Biochemist: Let's start with the sequences. Residues are numbered sequentially along each chain.
Target, an aminoglycoside phosphotransferase from Micromonospora: MASRHWDLGVEGNLVWRYFPEGRETIARLVADSFEYGTDDDLPPQVLDQFEYYTHVVGPLVYDHLGSRPLDPDLLRRFCAFCRELLAHADAHPGPVAWEIEYHLQMYALYDLDAPKVTEALRAADPELVRIIDQRWPGMAAESTE
Starting antibody Fv, heavy and light variable domains: VH: QVQLQQSGADLVRPGASVKLSCTASGFRFAASIIHWVKQRPEQGLEWIGRIDPFYGRTKYAPKFQDKATLTADTSSNTAYLQLSSLTSEDTAVYYCGREDFLISWGQGTTLTVSS VL: DIVMTQSQKLMSTSVGDRVSITCKASQIVNHNVAWYQQKPGQSPKPLIYLASSRATGVPDRFTGSGSGTDFTLTINNVQSDDLADYFCLQYYSPPFTFGAGTKLELK

Predicted structure:
Amino acid sequence: MASRHWDLGVEGNLVWRYFPEGRETIARLVADSFEYGTDDDLPPQVLDQFEYYTHVVGPLVYDHLGSRPLDPDLLRRFCAFCRELLAHADAHPGPVAWEIEYHLQMYALYDLDAPKVTEALRAADPELVRIIDQRWPGMAAESTE
Amino acid sequence: QVQLQQSGADLVRPGASVKLSCTASGFRFAASIIHWVKQRPEQGLEWIGRIDPFYGRTKYAPKFQDKATLTADTSSNTAYLQLSSLTSEDTAVYYCGREDFLISWGQGTTLTVSS
Amino acid sequence: DIVMTQSQKLMSTSVGDRVSITCKASQIVNHNVAWYQQKPGQSPKPLIYLASSRATGVPDRFTGSGSGTDFTLTINNVQSDDLADYFCLQYYSPPFTFGAGTKLELK
């Protein structure tokens, strides 16, 4: 087995664990990142945490919801991923938690204003939808309206 | 080292279209988010939208939904803002910026729409 | 849309003073507020992001504070070079929105 692991950050590590379909993409992005120097205006890290959403979570979960039914297993994994990230943010308040919440809002939950996405999440994990509604009022689509 | 180099000033007639460019160097363009901002003296700074160059996903402010089109070309590290059906209200300085908190800004492109 | 209100349009001060520029969001934006300095003929320069983190190269006399809806940029020991416009930005929810700006001038 591999003799070392990349620390991908809190969000990256959870994306790696919950979405094995994206591991090859992550490995390629990590390899490509060594071709660039450090950006002094951003923390030094292998990848920015939002990249895991834009290159993995988005393509797997959100970009395909309008064109085909979402795999129930993928949807369950997505809900568990969101719950674990929110639990981490709640347990570790501070700048990292604020970035996690922002990334979830802007890159993972972005399409919740689409009724199909909201209906699927509500059926799969109604408690997660209640947490989302409390945390970001009005974000989840009001498809019943 | 990080640079966003914008195209030069442009003078155009009402009703025309224009395509402004923003060329990146010193960072991973395809892994970044590029934003566009309009500035007029009386109206201040207005966010136009953003693009993810890798995936091509865009988000626009509702005010600009029918005015602006954002594109990107990862082979040339260049983001584009196209403005259509130009009017005098489109006379402004246009900036590109990277990341959601706009940690880097281009130098701006002055667009003048004059009959 | 989230409105960012800078209630002071113009502030006059003297070198060495402390100045506080405020920005109020119409909705909760957590910590997703940035501050910019802009001098005539120049693009905006980032000062603060995530409400309180200084951008690289920004002097310690610039500090940001606040969370939720009420945010403050404080300039300690104002220098003549600080003559500029100052804008807040919320980057919490699209459309991202800027404050109308506060012009700082020296007496």
What does the site look like?

Structural biologist: It is mostly helical, with aromatic residues (Y36, F50, Y62, W98, Y102, Y107) set among acids such as D32, E51 and D63. Loops add D48, Y110, D111, D113 and W136. The heavy chain covers the stretch from L29 to D63 and reaches Y110, while the light chain sits over P95 to M106 and W136. Structures and verdicts alike are computed, read from modelled complexes and how they score, not measured at a bench.

Biochemist: The first step is light-chain P94F, in CDR-L3. P94 rests against the target's M106. What does a phenylalanine do there?

Structural biologist: It is predicted to be harmless, with no real change, so the baseline stays. F94 still sits against M106, while light-chain L50 loses its contact with W98. Probably one apolar contact has simply replaced another.

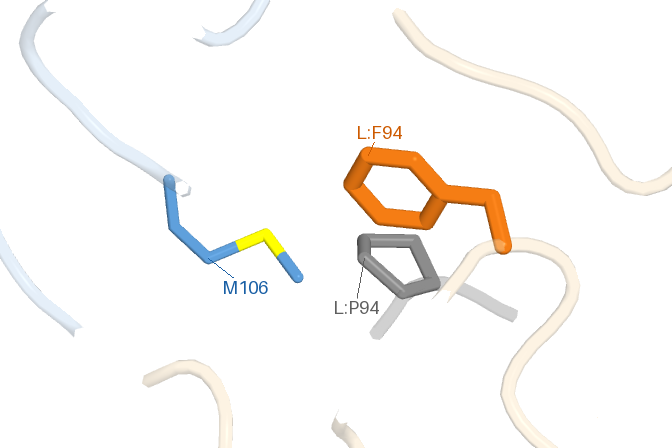
Close-up of light-chain P94F at the target's M106, with the old side chain in gray, the new one in orange and the target in blue. These views use one predicted model apiece and draw its polar contacts as dashes; the text goes by what most predictions agree on, which may be fewer bonds.

Biochemist: Next, P94F comes with two heavy-chain mutations, A30T in CDR-H1 and D52N in CDR-H2. A30 only grazes H55, and D52 only grazes T54.

Structural biologist: This set is predicted to be helpful, and it becomes the baseline. T30 and N52 touch their neighbors as lightly as before, but heavy-chain R57 now contacts Y110. P94F was neutral alone, so the gain seems to need A30T, D52N or both. Losing an acid in this acidic region may help, though the contacts don't prove it.

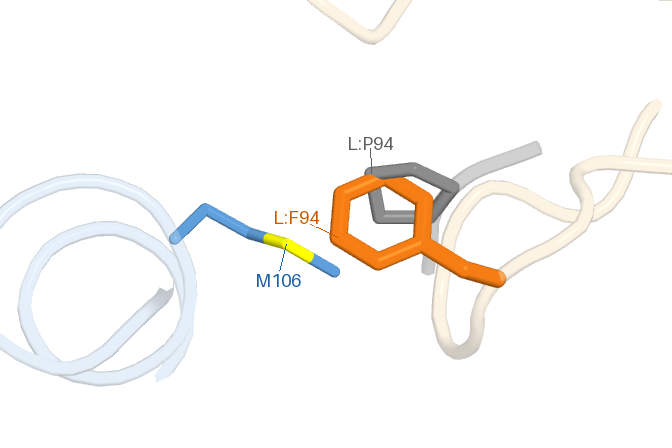
Close-up of light-chain P94F at the target's M106.

Biochemist: Now heavy-chain R28S with light-chain Y92L. R28 lies loosely near L29, D32, Y36 and E51. Y92 has a backbone H-bond to Q105, a side-chain H-bond to the backbone of R135, and contact with W136.

Structural biologist: By the score, the pair is level with the baseline, which is kept. S28 touches Y36, and L92 swaps its old contacts for Y102. New contacts elsewhere, including an H-bond from heavy-chain N52 to the backbone of T54, may offset what is lost.

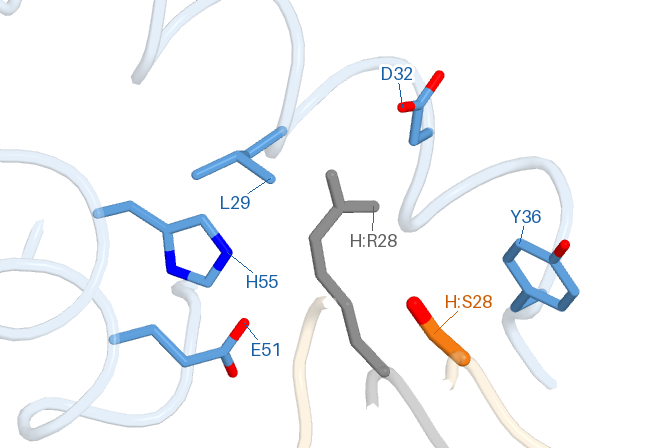
Close-up of heavy-chain R28S near the target's L29, D32, Y36 and E51.

Biochemist: The next step has three mutations: heavy-chain R50K and Y55K, plus light-chain L50I. R50 H-bonds to the backbone of M106. Y55 H-bonds to the backbone of G58 and lies on G58 and P59. Light-chain L50 sits against E99 of the target.

Structural biologist: Predicted affinity decreases, and the baseline is unchanged. K50 just brushes Y110 and K55 just brushes D63, whereas I50 keeps E99 and adds W98. Both lysines lose the contacts they replaced, but the three effects can't be separated.

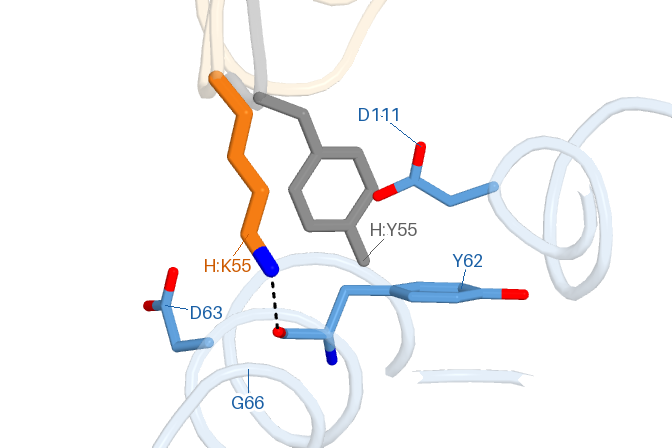
Close-up of heavy-chain Y55K near the target's Y62, D63 and D111, with the old binder laid onto the new pose.

Biochemist: What about heavy-chain Y55L by itself? It removes the tyrosine's H-bond to G58 and its contacts with G58 and P59.

Structural biologist: The mutation is superior by the score, and L55 joins the baseline. The leucine touches T54, G58, P59 and Y62, and heavy-chain N52 now H-bonds to T54. A compact apolar side chain probably suits this largely apolar patch.

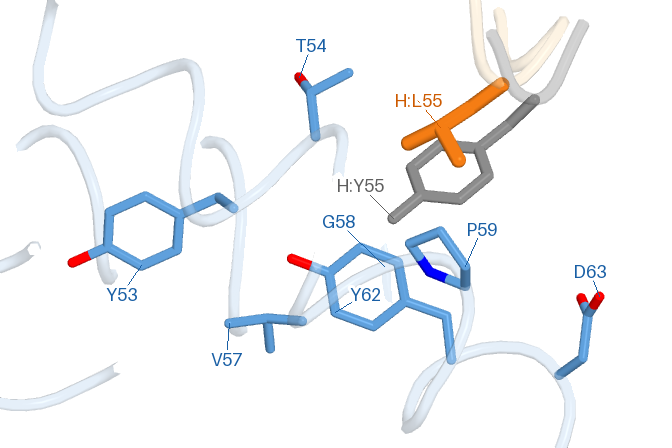
Close-up of heavy-chain Y55L against the target's T54, G58, P59 and Y62.

Biochemist: Then two heavy-chain mutations, R28H and K59F. R28 now forms a salt bridge with E51, and K59, in CDR-H2, lies against Y110.

Structural biologist: They are predicted to be very harmful together, so neither is kept. The whole pose shifts. H28 merely skims D32, F59 merely skims D111, and N52 loses its H-bond to T54. Giving up positive charge beside target acids is a likely cause, though the pair doesn't show which loss matters more.

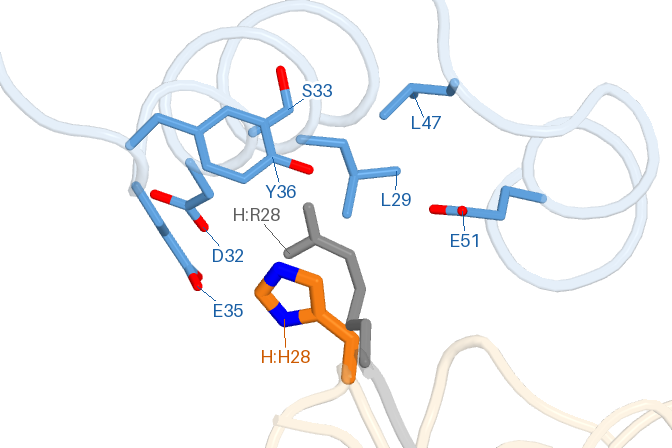
Close-up of heavy-chain R28H near the target's L29, D32, Y36 and E51.

Biochemist: The following step joins heavy-chain A31G and D100T with light-chain Y92R. A31 touches E51. D100, in CDR-H3, H-bonds to Y102 and Y107. Y92 has its backbone H-bond to Q105 and its contact with W136.

Structural biologist: Predicted affinity barely moves, and the baseline stands. G31 has only faint contacts. T100 lies against F50, Y102 and Y107 and has a backbone H-bond to Y102. R92 keeps the Q105 bond and adds a salt bridge with E101. The new polar and charged contacts may balance the lost ones.

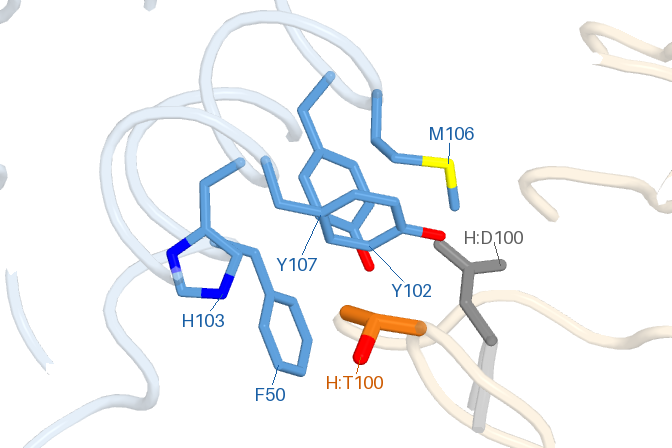
Close-up of heavy-chain D100T near the target's F50, Y102 and Y107.

Biochemist: Now heavy-chain R28E and L55F, with light-chain S93T. R28 pairs with E51, L55 covers T54, G58, P59 and Y62, and S93 has no steady contact.

Structural biologist: This trio is far inferior by the score and is dropped. The model settles on no trustworthy placement, so there are no new contacts to interpret. E28 would put a negative charge near E51, a plausible source of repulsion, but F55 and T93 can't be cleared.

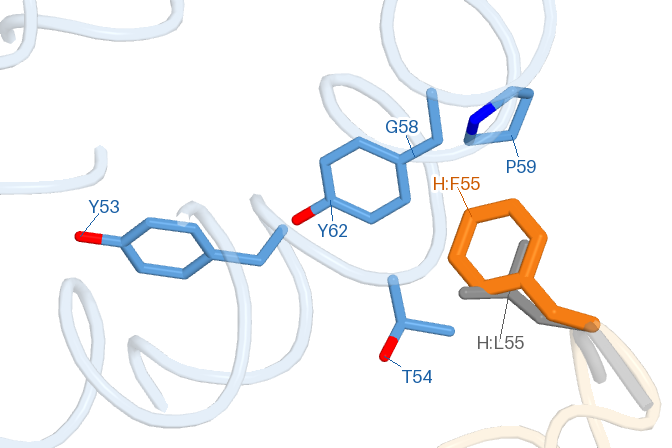
Close-up of heavy-chain L55F near the target's T54, G58, P59 and Y62, with the variant laid onto the earlier design's pose.

Biochemist: Heavy-chain L55K comes next, on its own, at that same four-residue patch.

Structural biologist: It is predicted to be harmful, and L55 stays in the baseline. K55 keeps only P59, and the H-bond between N52 and T54 disappears. A charged, flexible side chain is probably a poor match for an apolar patch, even with D63 nearby.

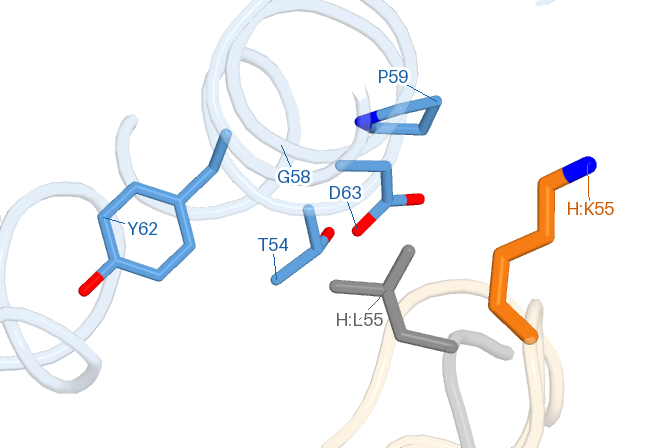
Close-up of heavy-chain L55K near the target's T54, G58, P59, Y62 and D63.

Biochemist: How about heavy-chain F101P, in CDR-H3, with light-chain Y92F? F101 has no steady contact, while Y92 has the Q105 and W136 contacts.

Structural biologist: Predicted affinity increases by a wide margin, and both mutations enter the baseline. F92 keeps both contacts, and P101 only grazes the target's E99. Nearby, heavy-chain E99 now H-bonds to Y102 while D100 gives up its bonds to Y102 and Y107. R28 and K59 also gain H-bonds, to the backbones of L29 and Y110. The contacts don't say which mutation drives this.

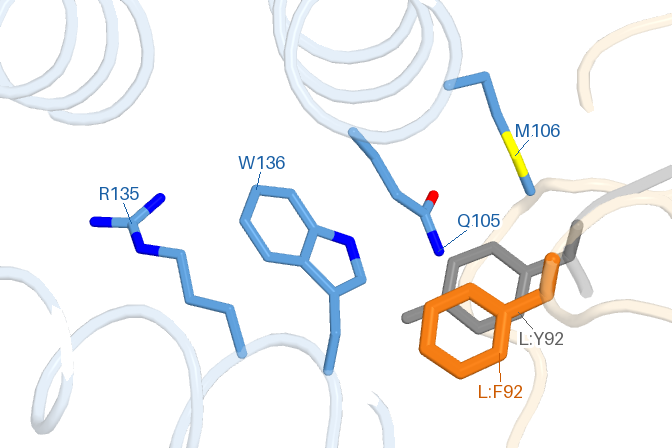
Close-up of light-chain Y92F near the target's Q105 and W136.

Biochemist: Two heavy-chain mutations follow, K59D and E99Y. K59 has a salt bridge with D113 and an H-bond to the backbone of Y110. E99 H-bonds to Y102 and Y107.

Structural biologist: The pair is inferior by the score, so the baseline holds. D59 finds no steady partner, and Y99 moves to F50. D100 takes back the H-bonds to Y102 and Y107, but that doesn't rescue the design. An acid at 59 faces target acids where a lysine had paired with one, which probably hurts. The share due to E99Y is unclear.

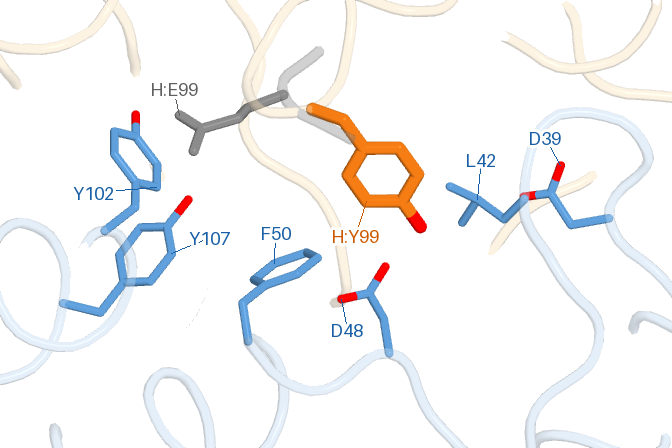
Close-up of heavy-chain E99Y near the target's D48, F50, Y102 and Y107.

Biochemist: Heavy-chain N52R is tried with light-chain N32D. N52 H-bonds to T54, and N32, in CDR-L1, lightly touches Y102 and Q105.

Structural biologist: The two are predicted to be severely harmful, and neither is adopted. R52 does gain a salt bridge with D111, but the bond to T54 goes, along with T30's backbone H-bond to H55. D32 just grazes Q105. The larger arginine may disturb its neighbors, though N32D could contribute.

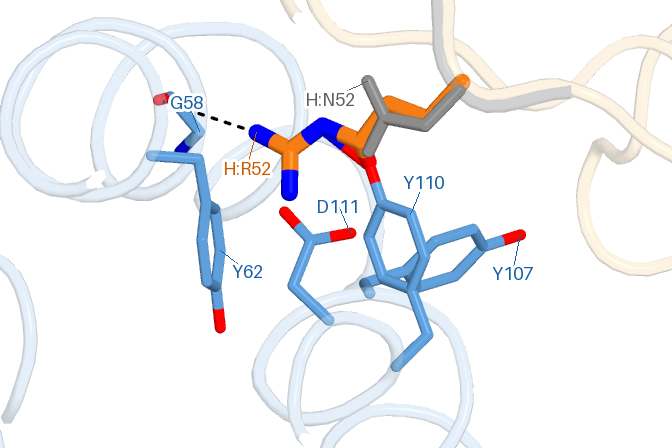
Close-up of heavy-chain N52R near the target's Y110 and D111, with the old binder laid onto the new pose.

Biochemist: Next, heavy-chain F54L and E99Y with light-chain N30L. F54 lies on T54 and H55, E99 holds Y102 and Y107, and N30 has no steady contact.

Structural biologist: Predicted affinity decreases sharply, leaving the baseline as it was. L54 keeps H55 only, Y99 again turns to F50, and L30 lightly meets R135 and W136. Tyrosine can't supply the negative charge of E99, and leucine is smaller than F54. Either could matter.

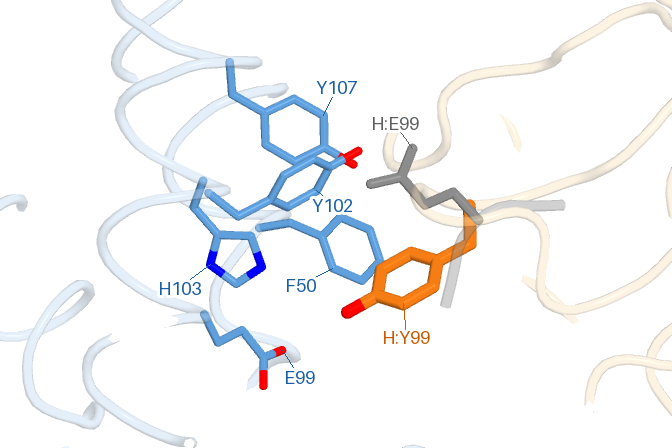
Close-up of heavy-chain E99Y near the target's F50, Y102 and Y107.

Biochemist: What of heavy-chain F27N and A31Y with light-chain L50M? F27 skims Y36, A31 touches E51, and L50 lies against P95, W98 and E99.

Structural biologist: Together they are predicted to be harmful, and none is retained. N27 sits on Y36, Y31 reaches L29, E51 and H55, and M50 trades P95 for Y102. Even so, the H-bonds of R28, T30 and N52 are lost. The bulk of Y31 may disturb them, but the set doesn't isolate it.

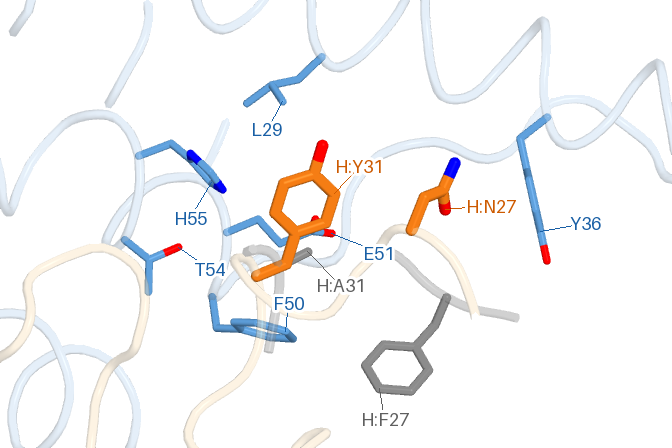
Close-up of heavy-chain F27N and A31Y near the target's L29, Y36, E51 and H55.

Biochemist: Then heavy-chain A31N and D100H. A31 touches E51, and D100 sits near D48, a like charge.

Structural biologist: The change is harmless by prediction, with no gain to carry forward. N31 H-bonds to E51 and H55, while H100 makes only slight contact. R28 loses its H-bond to L29, which may cancel the benefit of the polar N31.

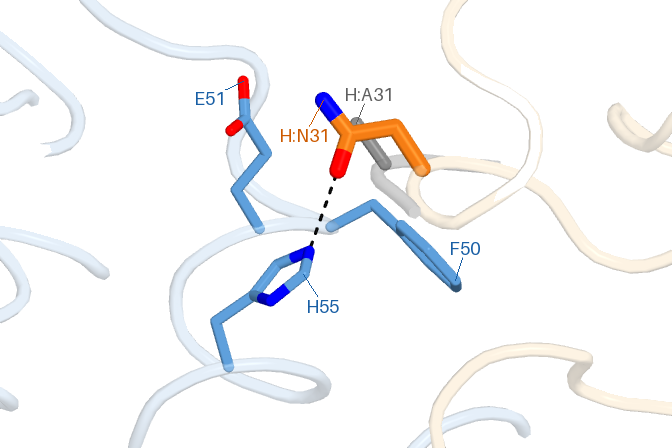
Close-up of heavy-chain A31N near the target's F50, E51 and H55.

Biochemist: Heavy-chain G26I and A31V are paired with light-chain Y49N. G26 grazes Y36, A31 touches E51, and the framework residue Y49 grazes the target's E99.

Structural biologist: This combination is inferior by the score, and the baseline remains. V31 touches E51 and H55, but I26 and N49 have no steady contacts. The H-bonds from R28 to L29 and K59 to Y110 vanish. Apolar V31 can't H-bond with its polar neighbors, yet the blame can't be assigned.

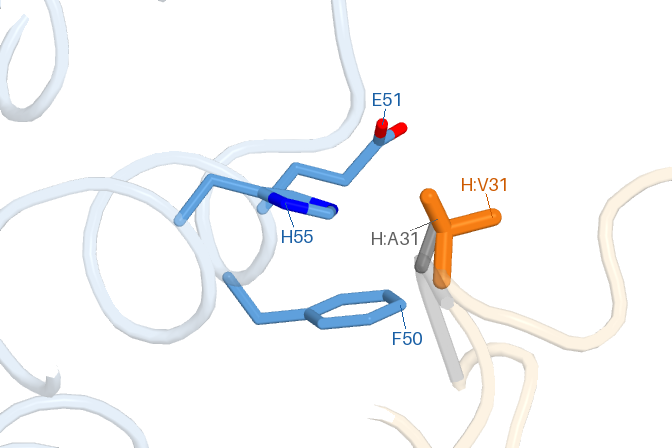
Close-up of heavy-chain A31V near the target's F50, E51 and H55.

Biochemist: And heavy-chain N52D with light-chain F94P? N52 H-bonds to T54, and F94 sits against M106.

Structural biologist: Predicted to be highly harmful, the pair is rejected. D52 only skims T54 and Y110, while P94 still meets M106. D52 brings a negative charge back to an acidic region, a likely problem, although F94P isn't ruled out.

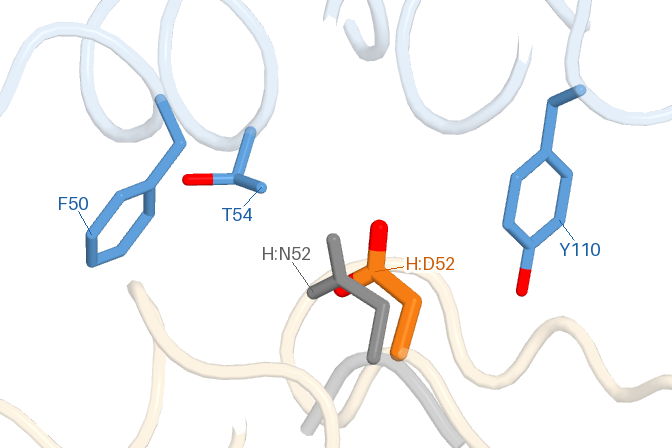
Close-up of heavy-chain N52D near the target's T54 and Y110.

Biochemist: So which design stands at the end?

Structural biologist: The baseline set by F101P and Y92F. It carries heavy-chain A30T, D52N, Y55L and F101P with light-chain Y92F and P94F, and it is far superior to the start by the score.
Final design, heavy and light variable domains: VH: QVQLQQSGADLVRPGASVKLSCTASGFRFTASIIHWVKQRPEQGLEWIGRINPFLGRTKYAPKFQDKATLTADTSSNTAYLQLSSLTSEDTAVYYCGREDPLISWGQGTTLTVSS VL: DIVMTQSQKLMSTSVGDRVSITCKASQIVNHNVAWYQQKPGQSPKPLIYLASSRATGVPDRFTGSGSGTDFTLTINNVQSDDLADYFCLQYFSFPFTFGAGTKLELK

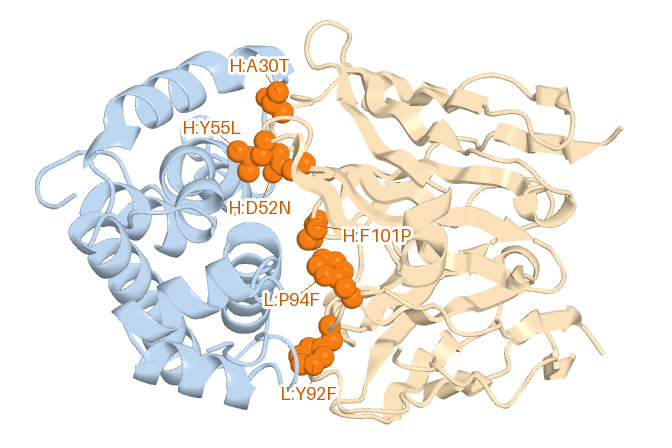
The whole final complex, with the target in pale blue, the binder in pale orange and the side chains that differ from the start as orange spheres.

Biochemist: What does this target want from a binder?

Structural biologist: The predictions favor a compact apolar residue at heavy-chain 55. Leucine beat tyrosine and lysine in single changes, while phenylalanine failed only in company. They also favor asparagine at 52, since aspartate and arginine both came with large losses, though never alone.

Positive charge suits the acidic surroundings: R28 by E51, R57 by D63 and D111, K59 by D113. Acids at 28 or 59 are best avoided. The case for R28 is not absolute, because serine was tolerated in an earlier baseline.

In CDR-H3, keep E99 for Y102 and Y107, since tyrosine there appeared in two losing sets. Position 100 looks tolerant. At 31, glycine and asparagine passed, while tyrosine and valine came with losses, so small or polar is the safer choice.

On the light chain, keep L50 against P95 and W98. Position 94 accepts proline or phenylalanine against M106, and 92 tolerates several side chains, with phenylalanine in the final design. Where mutations traveled together, treat these as leads to test one at a time.